Interviewer: The target is a plasmid stabilization system protein from Planctomycetia: MGLQLRILPRAEHDAQAINDYLYQRTAEGAQRWWLAFEAAVALAAELPQACGLAPEGEATPFEVRQFLFKTRRGRTYRGLFVTVGDELRVLRVRGPGQPPLSEDELA

The starting binder is a nanobody: QVQLVESGGGLVQPRGSLRLSCAASGFTLSRAVVSWYRQAPGKEREMVSTIGALFGITNYSDSVKGRFTISRDNAKNTVYLHMNSLKPEDTAVYYCNALRPDDIPWGQGTQVTVSS

Predicted starting complex, target first:
Amino acid sequence: MGLQLRILPRAEHDAQAINDYLYQRTAEGAQRWWLAFEAAVALAAELPQACGLAPEGEATPFEVRQFLFKTRRGRTYRGLFVTVGDELRVLRVRGPGQPPLSEDELA
Amino acid sequence: QVQLVESGGGLVQPRGSLRLSCAASGFTLSRAVVSWYRQAPGKEREMVSTIGALFGITNYSDSVKGRFTISRDNAKNTVYLHMNSLKPEDTAVYYCNALRPDDIPWGQGTQVTVSS
């Protein structure tokens, strides 16, 4: 059984900002990104332990994992998450090449 | 069988309001990325607004930001487009689609006409 999904405010803002950027280039690309993002989150909720540890977690007292996803053009994005009870909580969404976040940028 | 049906179009005066509905049958919208598009006479179809499936995150074209609101009601298997401050430039046939992994069902469209 998959975990219940929750997106935290910073992650919601991250996703909106990425999608707005893509939408200015092409509506189709933004739409495909949205589908890819949500598919990746759903897969992470089914099998969170298959997702690797995020480097950001090394600076925190808790386990931070990441899911990776690509759009058709091969650009890789990262979603950072934690599991709490029966919930998977998406903390942040990172664009291609963005550096790891500091601890205070995770909360 | 998979269907989307738009409704709620009509004739409205400038600065008026309408609510469009995009109702699904044969599948659930809870897992679909739903978008509204419009096509005015003599113009190419353009995307108006999109709402995500899992988290309900929304996007809008610049031409409608601040005036239109997209929302999802999974219990009614319906997505709405609330249109306020309507302008003659908003006159078009409005369509919805639902992006799913395997297909993209579309509705037949509903006419919105804003009188000048």

Where do they meet?

Designer: On a mostly helical surface. Numbering each chain sequentially, the binder's CDR2 covers target Trp34, Phe37 and Glu38 and reaches strand residues Leu5 and Ile7. CDR1 and CDR3 meet target Gln31 and Leu35, while the framework rests on target Tyr23 and Ala27. All structures and outcomes here are predicted, not measured.

Interviewer: Does mutating binder arginine 31 to aspartate and proline 101 to phenylalanine improve predicted binding?

Designer: No, it's roughly neutral. Position 31 in CDR1 has no stable contact either way, and in CDR3 Phe101 loses proline's faint touch on target Leu35. The starting design remains the reference, meaning the best so far.

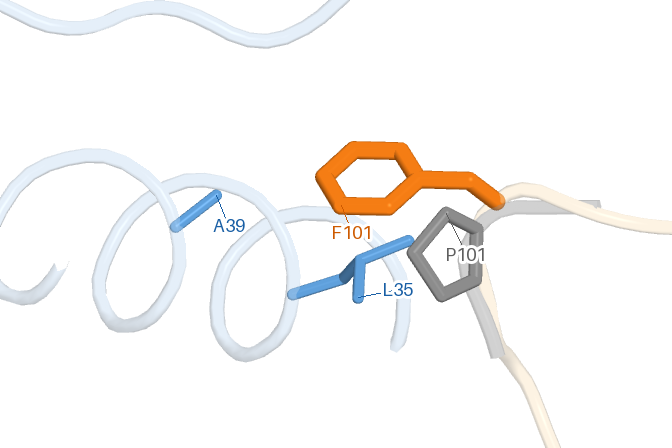
Proline 101 to phenylalanine near target Leu35 and Ala39, with the old side chain gray, the new orange and target residues blue. Here and below, any dashes link polar atoms that lie close in one sampled model; only those that persist from model to model count as bonds in the text.

Interviewer: Is serine 35 to arginine expected to enhance or reduce affinity?

Designer: To reduce it sharply. Ser35 in CDR1 hydrogen-bonds to target Gln31, and with arginine no reliable complex emerges. The long, charged side chain probably doesn't fit.

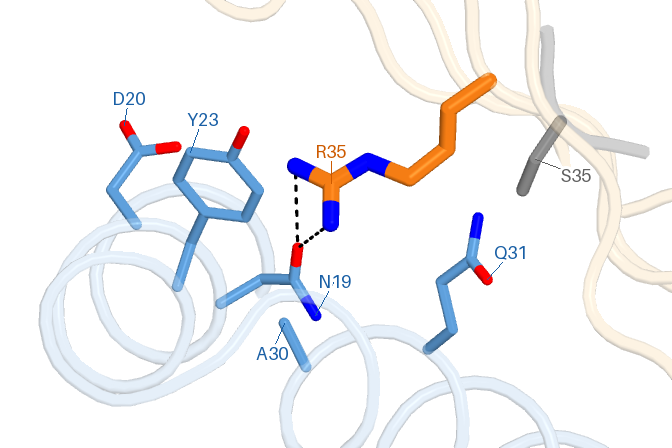
Serine 35 to arginine near target Asn19, Tyr23 and Gln31.

Interviewer: Can valine 34 to serine with isoleucine 57 to phenylalanine be regarded as beneficial?

Designer: Yes, in prediction, and this candidate becomes the reference. Phe57 in CDR2 keeps target Glu12 and Trp34 and trades Gln16 for Phe37, while binder Ser34 grazes target Gln31. Binder Phe55 also gains a backbone hydrogen bond to target Glu38. A ring plausibly suits this aromatic patch, but either mutation could be responsible.

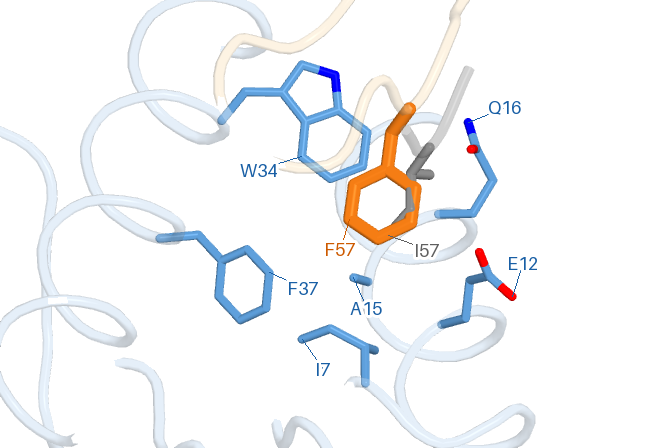
Isoleucine 57 to phenylalanine near target Glu12, Trp34 and Phe37.

Interviewer: Could serine 35 to proline with phenylalanine 55 to asparagine weaken the interaction?

Designer: Yes, the predicted loss is large, with no dependable pose. Proline lacks the hydroxyl for bonding to target Gln31. Small, polar asparagine seems a poor substitute for a CDR2 ring covering target Leu5, Ile7, Phe37 and Val41. Either might be enough.

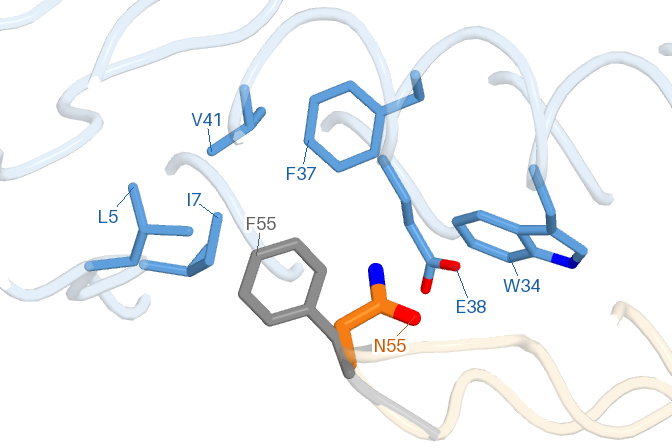
Phenylalanine 55 to asparagine, overlaid on the earlier pose, near target Leu5, Ile7, Phe37 and Val41.

Interviewer: Does threonine 58 to glycine with aspartate 103 to glycine improve modelled binding?

Designer: Yes, and both carry forward. Position 58 in CDR2 keeps its backbone hydrogen bond to target Gln16, and position 103 in CDR3 has no lasting contact before or after. Nearby, binder Phe57 and Asn59 gain packing against that glutamine but lose other contacts, so the cause is unclear.

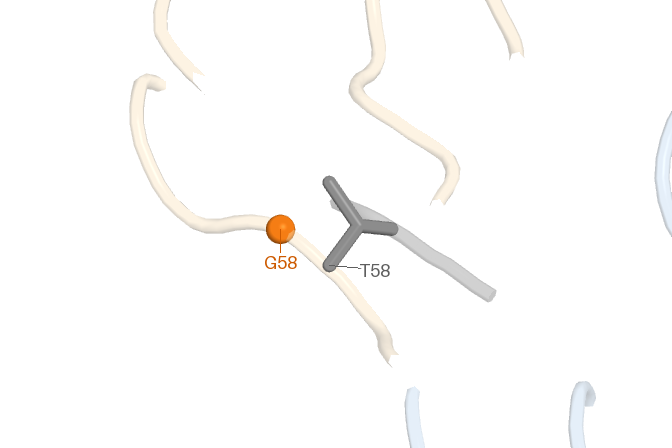
Threonine 58 to glycine, with no target residue close enough to show.

Interviewer: Should we expect glycine 52 to serine to raise or lower affinity?

Designer: To raise it, so it joins the reference. Glycine only brushes target Trp34 and Glu38, whereas serine sits against the tryptophan and hydrogen-bonds to the glutamate. Binder Asn59 also gains a hydrogen bond to target Trp34, though binder Tyr37 loses its bond to target Gln31. A small hydrogen-bond donor apparently suits this CDR2 spot beside a carboxylate.

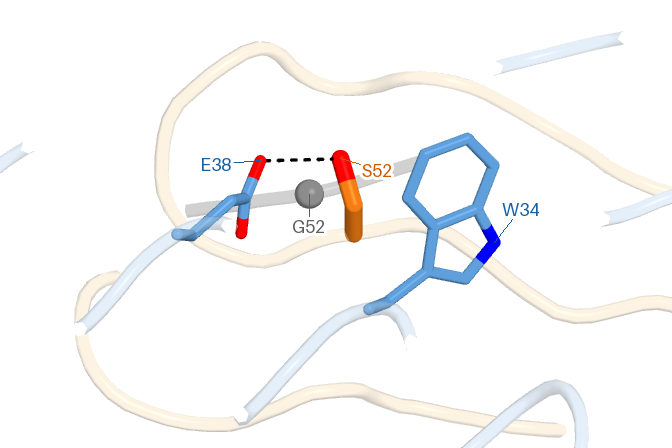
Glycine 52 to serine beside target Trp34 and Glu38.

Interviewer: Is serine 52 to alanine with asparagine 97 to leucine beneficial for engaging the target?

Designer: No, it is predicted to be highly detrimental, leaving no trustworthy pose. Binder Ser52 bonds to target Glu38, and Asn97 in CDR3 to target Gln31. Neither new side chain can hydrogen-bond, which may explain the loss.

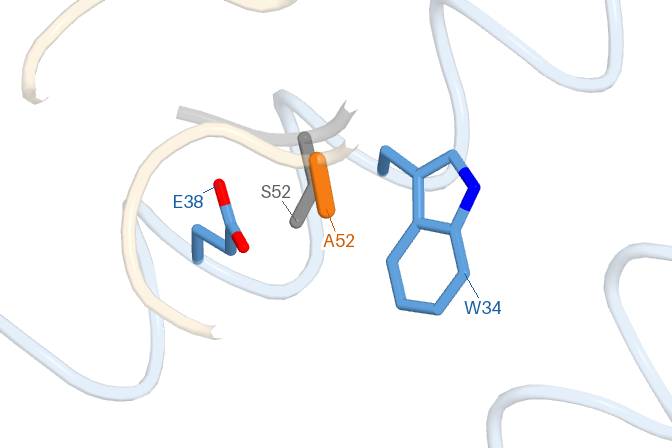
Serine 52 to alanine beside target Trp34 and Glu38.

Interviewer: Could arginine 31 to aspartate alone weaken the interaction?

Designer: Unlikely; predicted binding stays similar, and the reference stands. Both residues merely skim target Leu35, so charge seems to matter little here.

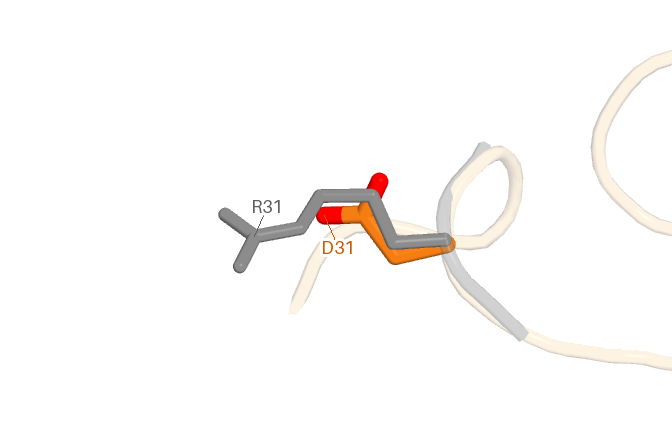
Arginine 31 to aspartate, with no target residue close enough to show.

Interviewer: Does changing both leucine 54 and leucine 99 to isoleucine improve binding?

Designer: No, computed binding is worse. Position 54 in CDR2 keeps target Glu38 but loses Leu5. Position 99 in CDR3 keeps target Gln31 and Arg32 but loses Leu35. Isoleucine is similarly hydrophobic but branches nearer the backbone, so shape probably matters at one or both sites.

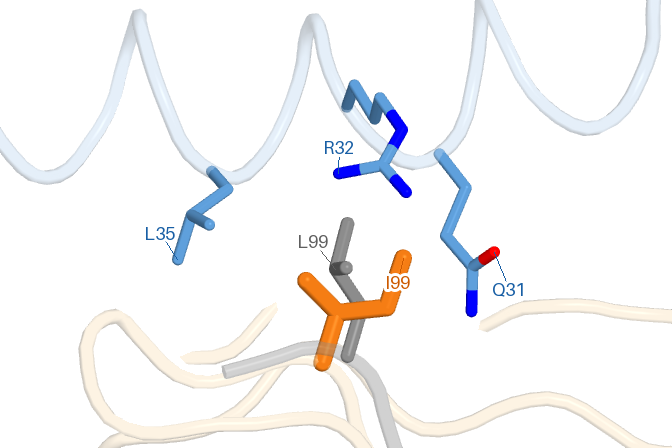
Leucine 99 to isoleucine near target Gln31, Arg32 and Leu35.

Interviewer: Is leucine 99 to phenylalanine expected to be affinity-enhancing or affinity-reducing?

Designer: Strongly reducing. The ring keeps leucine's target partners and adds Glu28. Binder Val33 loses its backbone hydrogen bond to target Gln31, while binder Tyr37 regains a bond there. The extra bulk may disturb the arrangement around that glutamine.

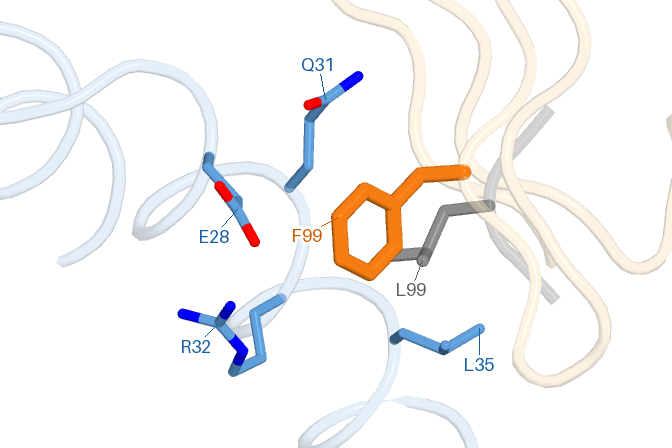
Leucine 99 to phenylalanine near target Glu28, Gln31, Arg32 and Leu35.

Interviewer: Can serine 52 to glycine with proline 101 to arginine count as beneficial?

Designer: No, the pair is modelled as detrimental. Glycine gives up the hydrogen bond to target Glu38, and binder Phe55 loses hold of that residue too. Binder Pro101 packs against target Leu35 in this reference, whereas arginine hardly reaches it. Both losses may contribute.

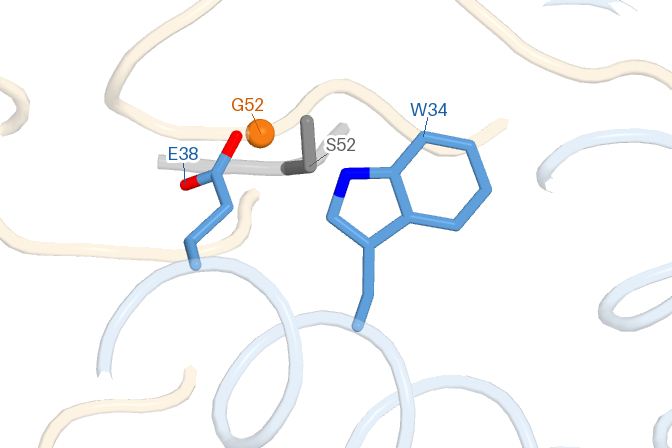
Serine 52 to glycine beside target Trp34 and Glu38.

Interviewer: Might threonine 28 to alanine weaken the interaction?

Designer: Unlikely; it is expected to stay similar. Neither residue makes steady target contact from this CDR1 position, and the reference keeps threonine.

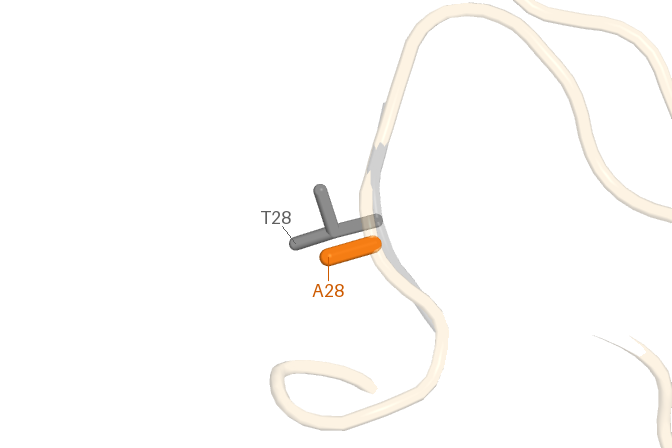
Threonine 28 to alanine, with no target residue close enough to show.

Interviewer: Does serine 34 to asparagine with asparagine 97 to threonine improve binding?

Designer: No, this candidate is predicted to bind less well. The losses converge on target Gln31: binder Asn34 loses serine's light touch, Thr97 only grazes it where asparagine makes a hydrogen bond, and binder Val33 loses its backbone bond. That polar network probably matters, though the two mutations can't be separated.

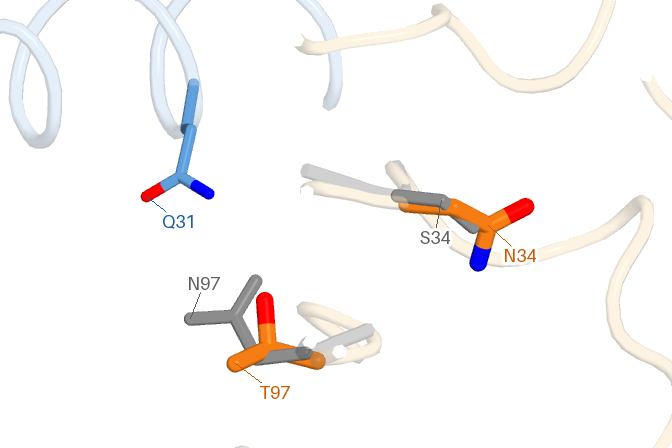
Asparagine 97 to threonine and serine 34 to asparagine, with target Gln31.

Interviewer: Which way is affinity expected to move with phenylalanine 55 to arginine and asparagine 59 to valine?

Designer: Far down, with no convincing pose. Arginine would bring charge to the largely hydrophobic patch under binder Phe55. Valine's side chain can't replace the hydrogen bonds from Asn59 in CDR2 to target Asn19, Asp20 and Trp34. Both are plausible causes.

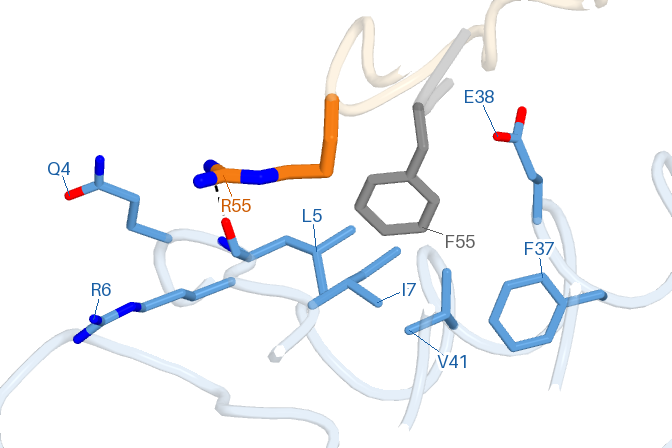
Phenylalanine 55 to arginine near target Leu5, Ile7, Phe37 and Val41.

Interviewer: Can serine 52 to glycine with phenylalanine 57 to leucine be considered beneficial?

Designer: No, it is inconsequential in prediction, and neither is kept. Glycine again loses the bond to target Glu38, while leucine holds target Glu12 and Trp34 but not Ile7. Binder Tyr37 regains its bond to target Gln31. The contacts don't explain why giving up serine is tolerated here.

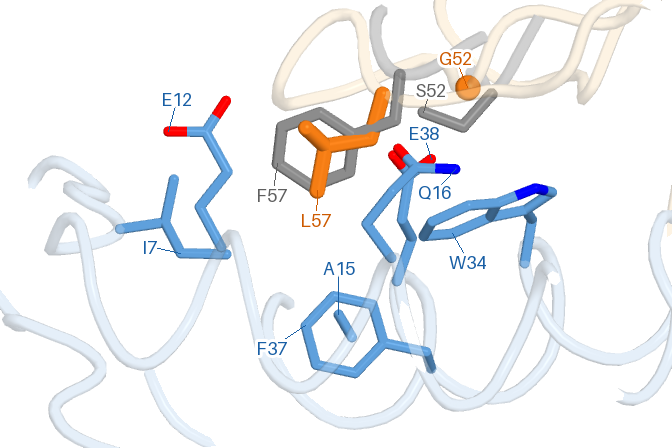
Phenylalanine 57 to leucine and serine 52 to glycine near target Ile7, Glu12, Trp34 and Glu38.

Interviewer: Could leucine 99 to histidine weaken the interaction?

Designer: Yes, predicted binding is much weaker. Histidine keeps target Leu35 but loses Gln31 and Arg32, and the pose shifts. Binder Val33 lets go of target Gln31, and binder Thr50 takes it up. A polar ring apparently can't reproduce leucine's fit along the helix.

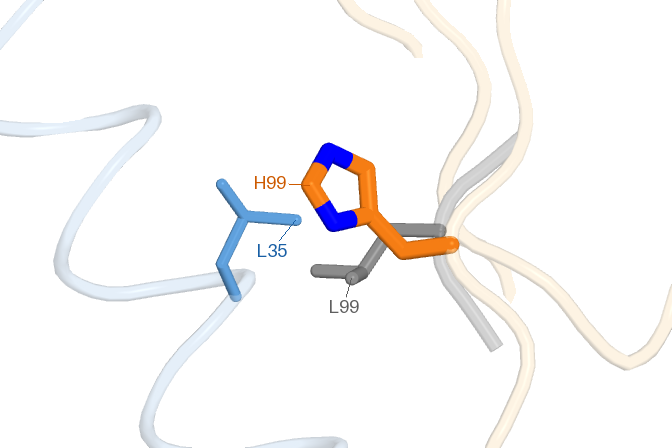
Leucine 99 to histidine near target Leu35, with the old binder overlaid on the new pose.

Interviewer: Does glycine 58 to threonine with proline 101 to phenylalanine improve predicted binding?

Designer: Yes, making this the reference. Restored Thr58 keeps the backbone bond to target Gln16, Phe101 covers target Ala39 as well as Leu35, and binder Phe57 adds target Ala15. The wider hydrophobic contact may help, though neither mutation is isolated. Phe101 finds no stable partner in the first candidate, so its role seems to depend on its surroundings.

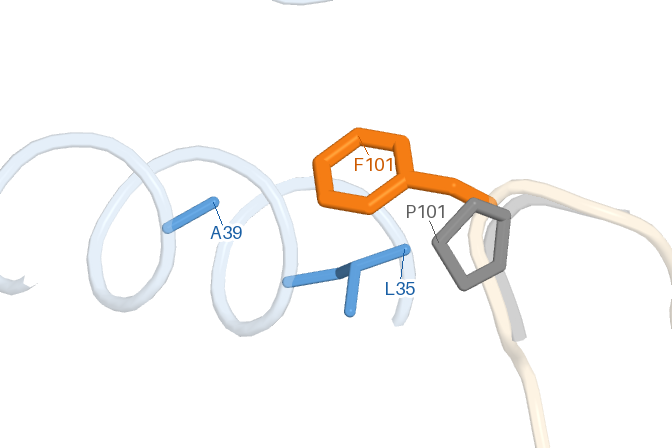
Proline 101 to phenylalanine near target Leu35 and Ala39.

Interviewer: Is threonine 50 to phenylalanine with phenylalanine 57 to methionine expected to enhance or reduce affinity?

Designer: To reduce it. Phe50 in CDR2 presses against target Tyr23, Ala30, Gln31 and Trp34, where threonine makes little contact. But Met57 loses target Ile7, Ala15 and Gln16, and binder Val33 and Asn59 lose their hydrogen bonds to target Gln31 and Trp34, respectively. The new packing apparently doesn't compensate.

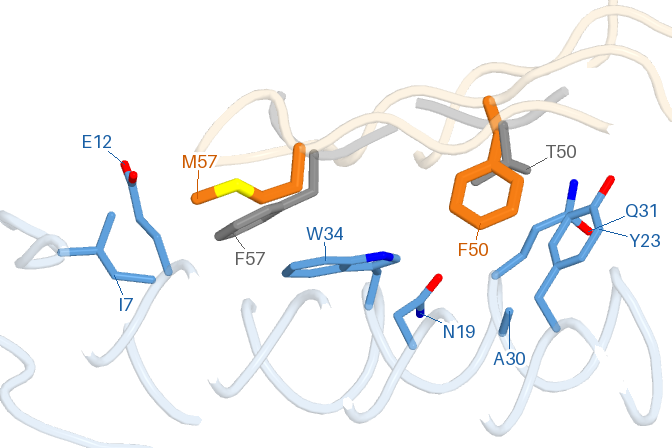
Phenylalanine 57 to methionine and threonine 50 to phenylalanine near target Ile7, Tyr23, Gln31 and Trp34.

Interviewer: Which design comes out best overall?

Designer: The one carrying valine 34 to serine, glycine 52 to serine, isoleucine 57 to phenylalanine, proline 101 to phenylalanine and aspartate 103 to glycine. Its interface is confidently modelled, and it is predicted to bind far better than the start: QVQLVESGGGLVQPRGSLRLSCAASGFTLSRAVSSWYRQAPGKEREMVSTISALFGFTNYSDSVKGRFTISRDNAKNTVYLHMNSLKPEDTAVYYCNALRFDGIPWGQGTQVTVSS

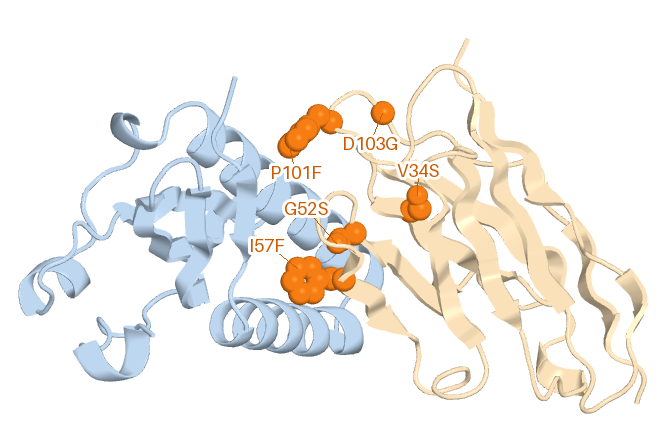
The final complex, with the target pale blue, the binder pale orange and side chains that differ from the start as orange spheres.

Interviewer: So what does this target want from a binder?

Designer: The predictions favor a CDR2 that lays hydrophobic Leu54, Phe55 and Phe57 over target Leu5, Ile7, Trp34 and Phe37, although leucine at 57 is tolerated in one pairing. Beside these they favor small polar side chains, with binder Ser52 bonding to target Glu38 and binder Asn59 to target Asn19, Asp20 and Trp34.

Around target Gln31, they favor hydrogen bonds from binder Ser35, Asn97 and the Val33 backbone, with framework Met47 packed alongside. In CDR3, leucine fares best of the residues tried at 99, and Phe101 can extend the packing to target Ala39.

They disfavor arginine at binder position 35 and rings at 99. On the less certain evidence of paired mutations, they also disfavor polar or charged residues at 55 and hydrophobic ones at 59 or 97. Added bulk tends to fare poorly when it disturbs the hydrogen bonds around target Gln31.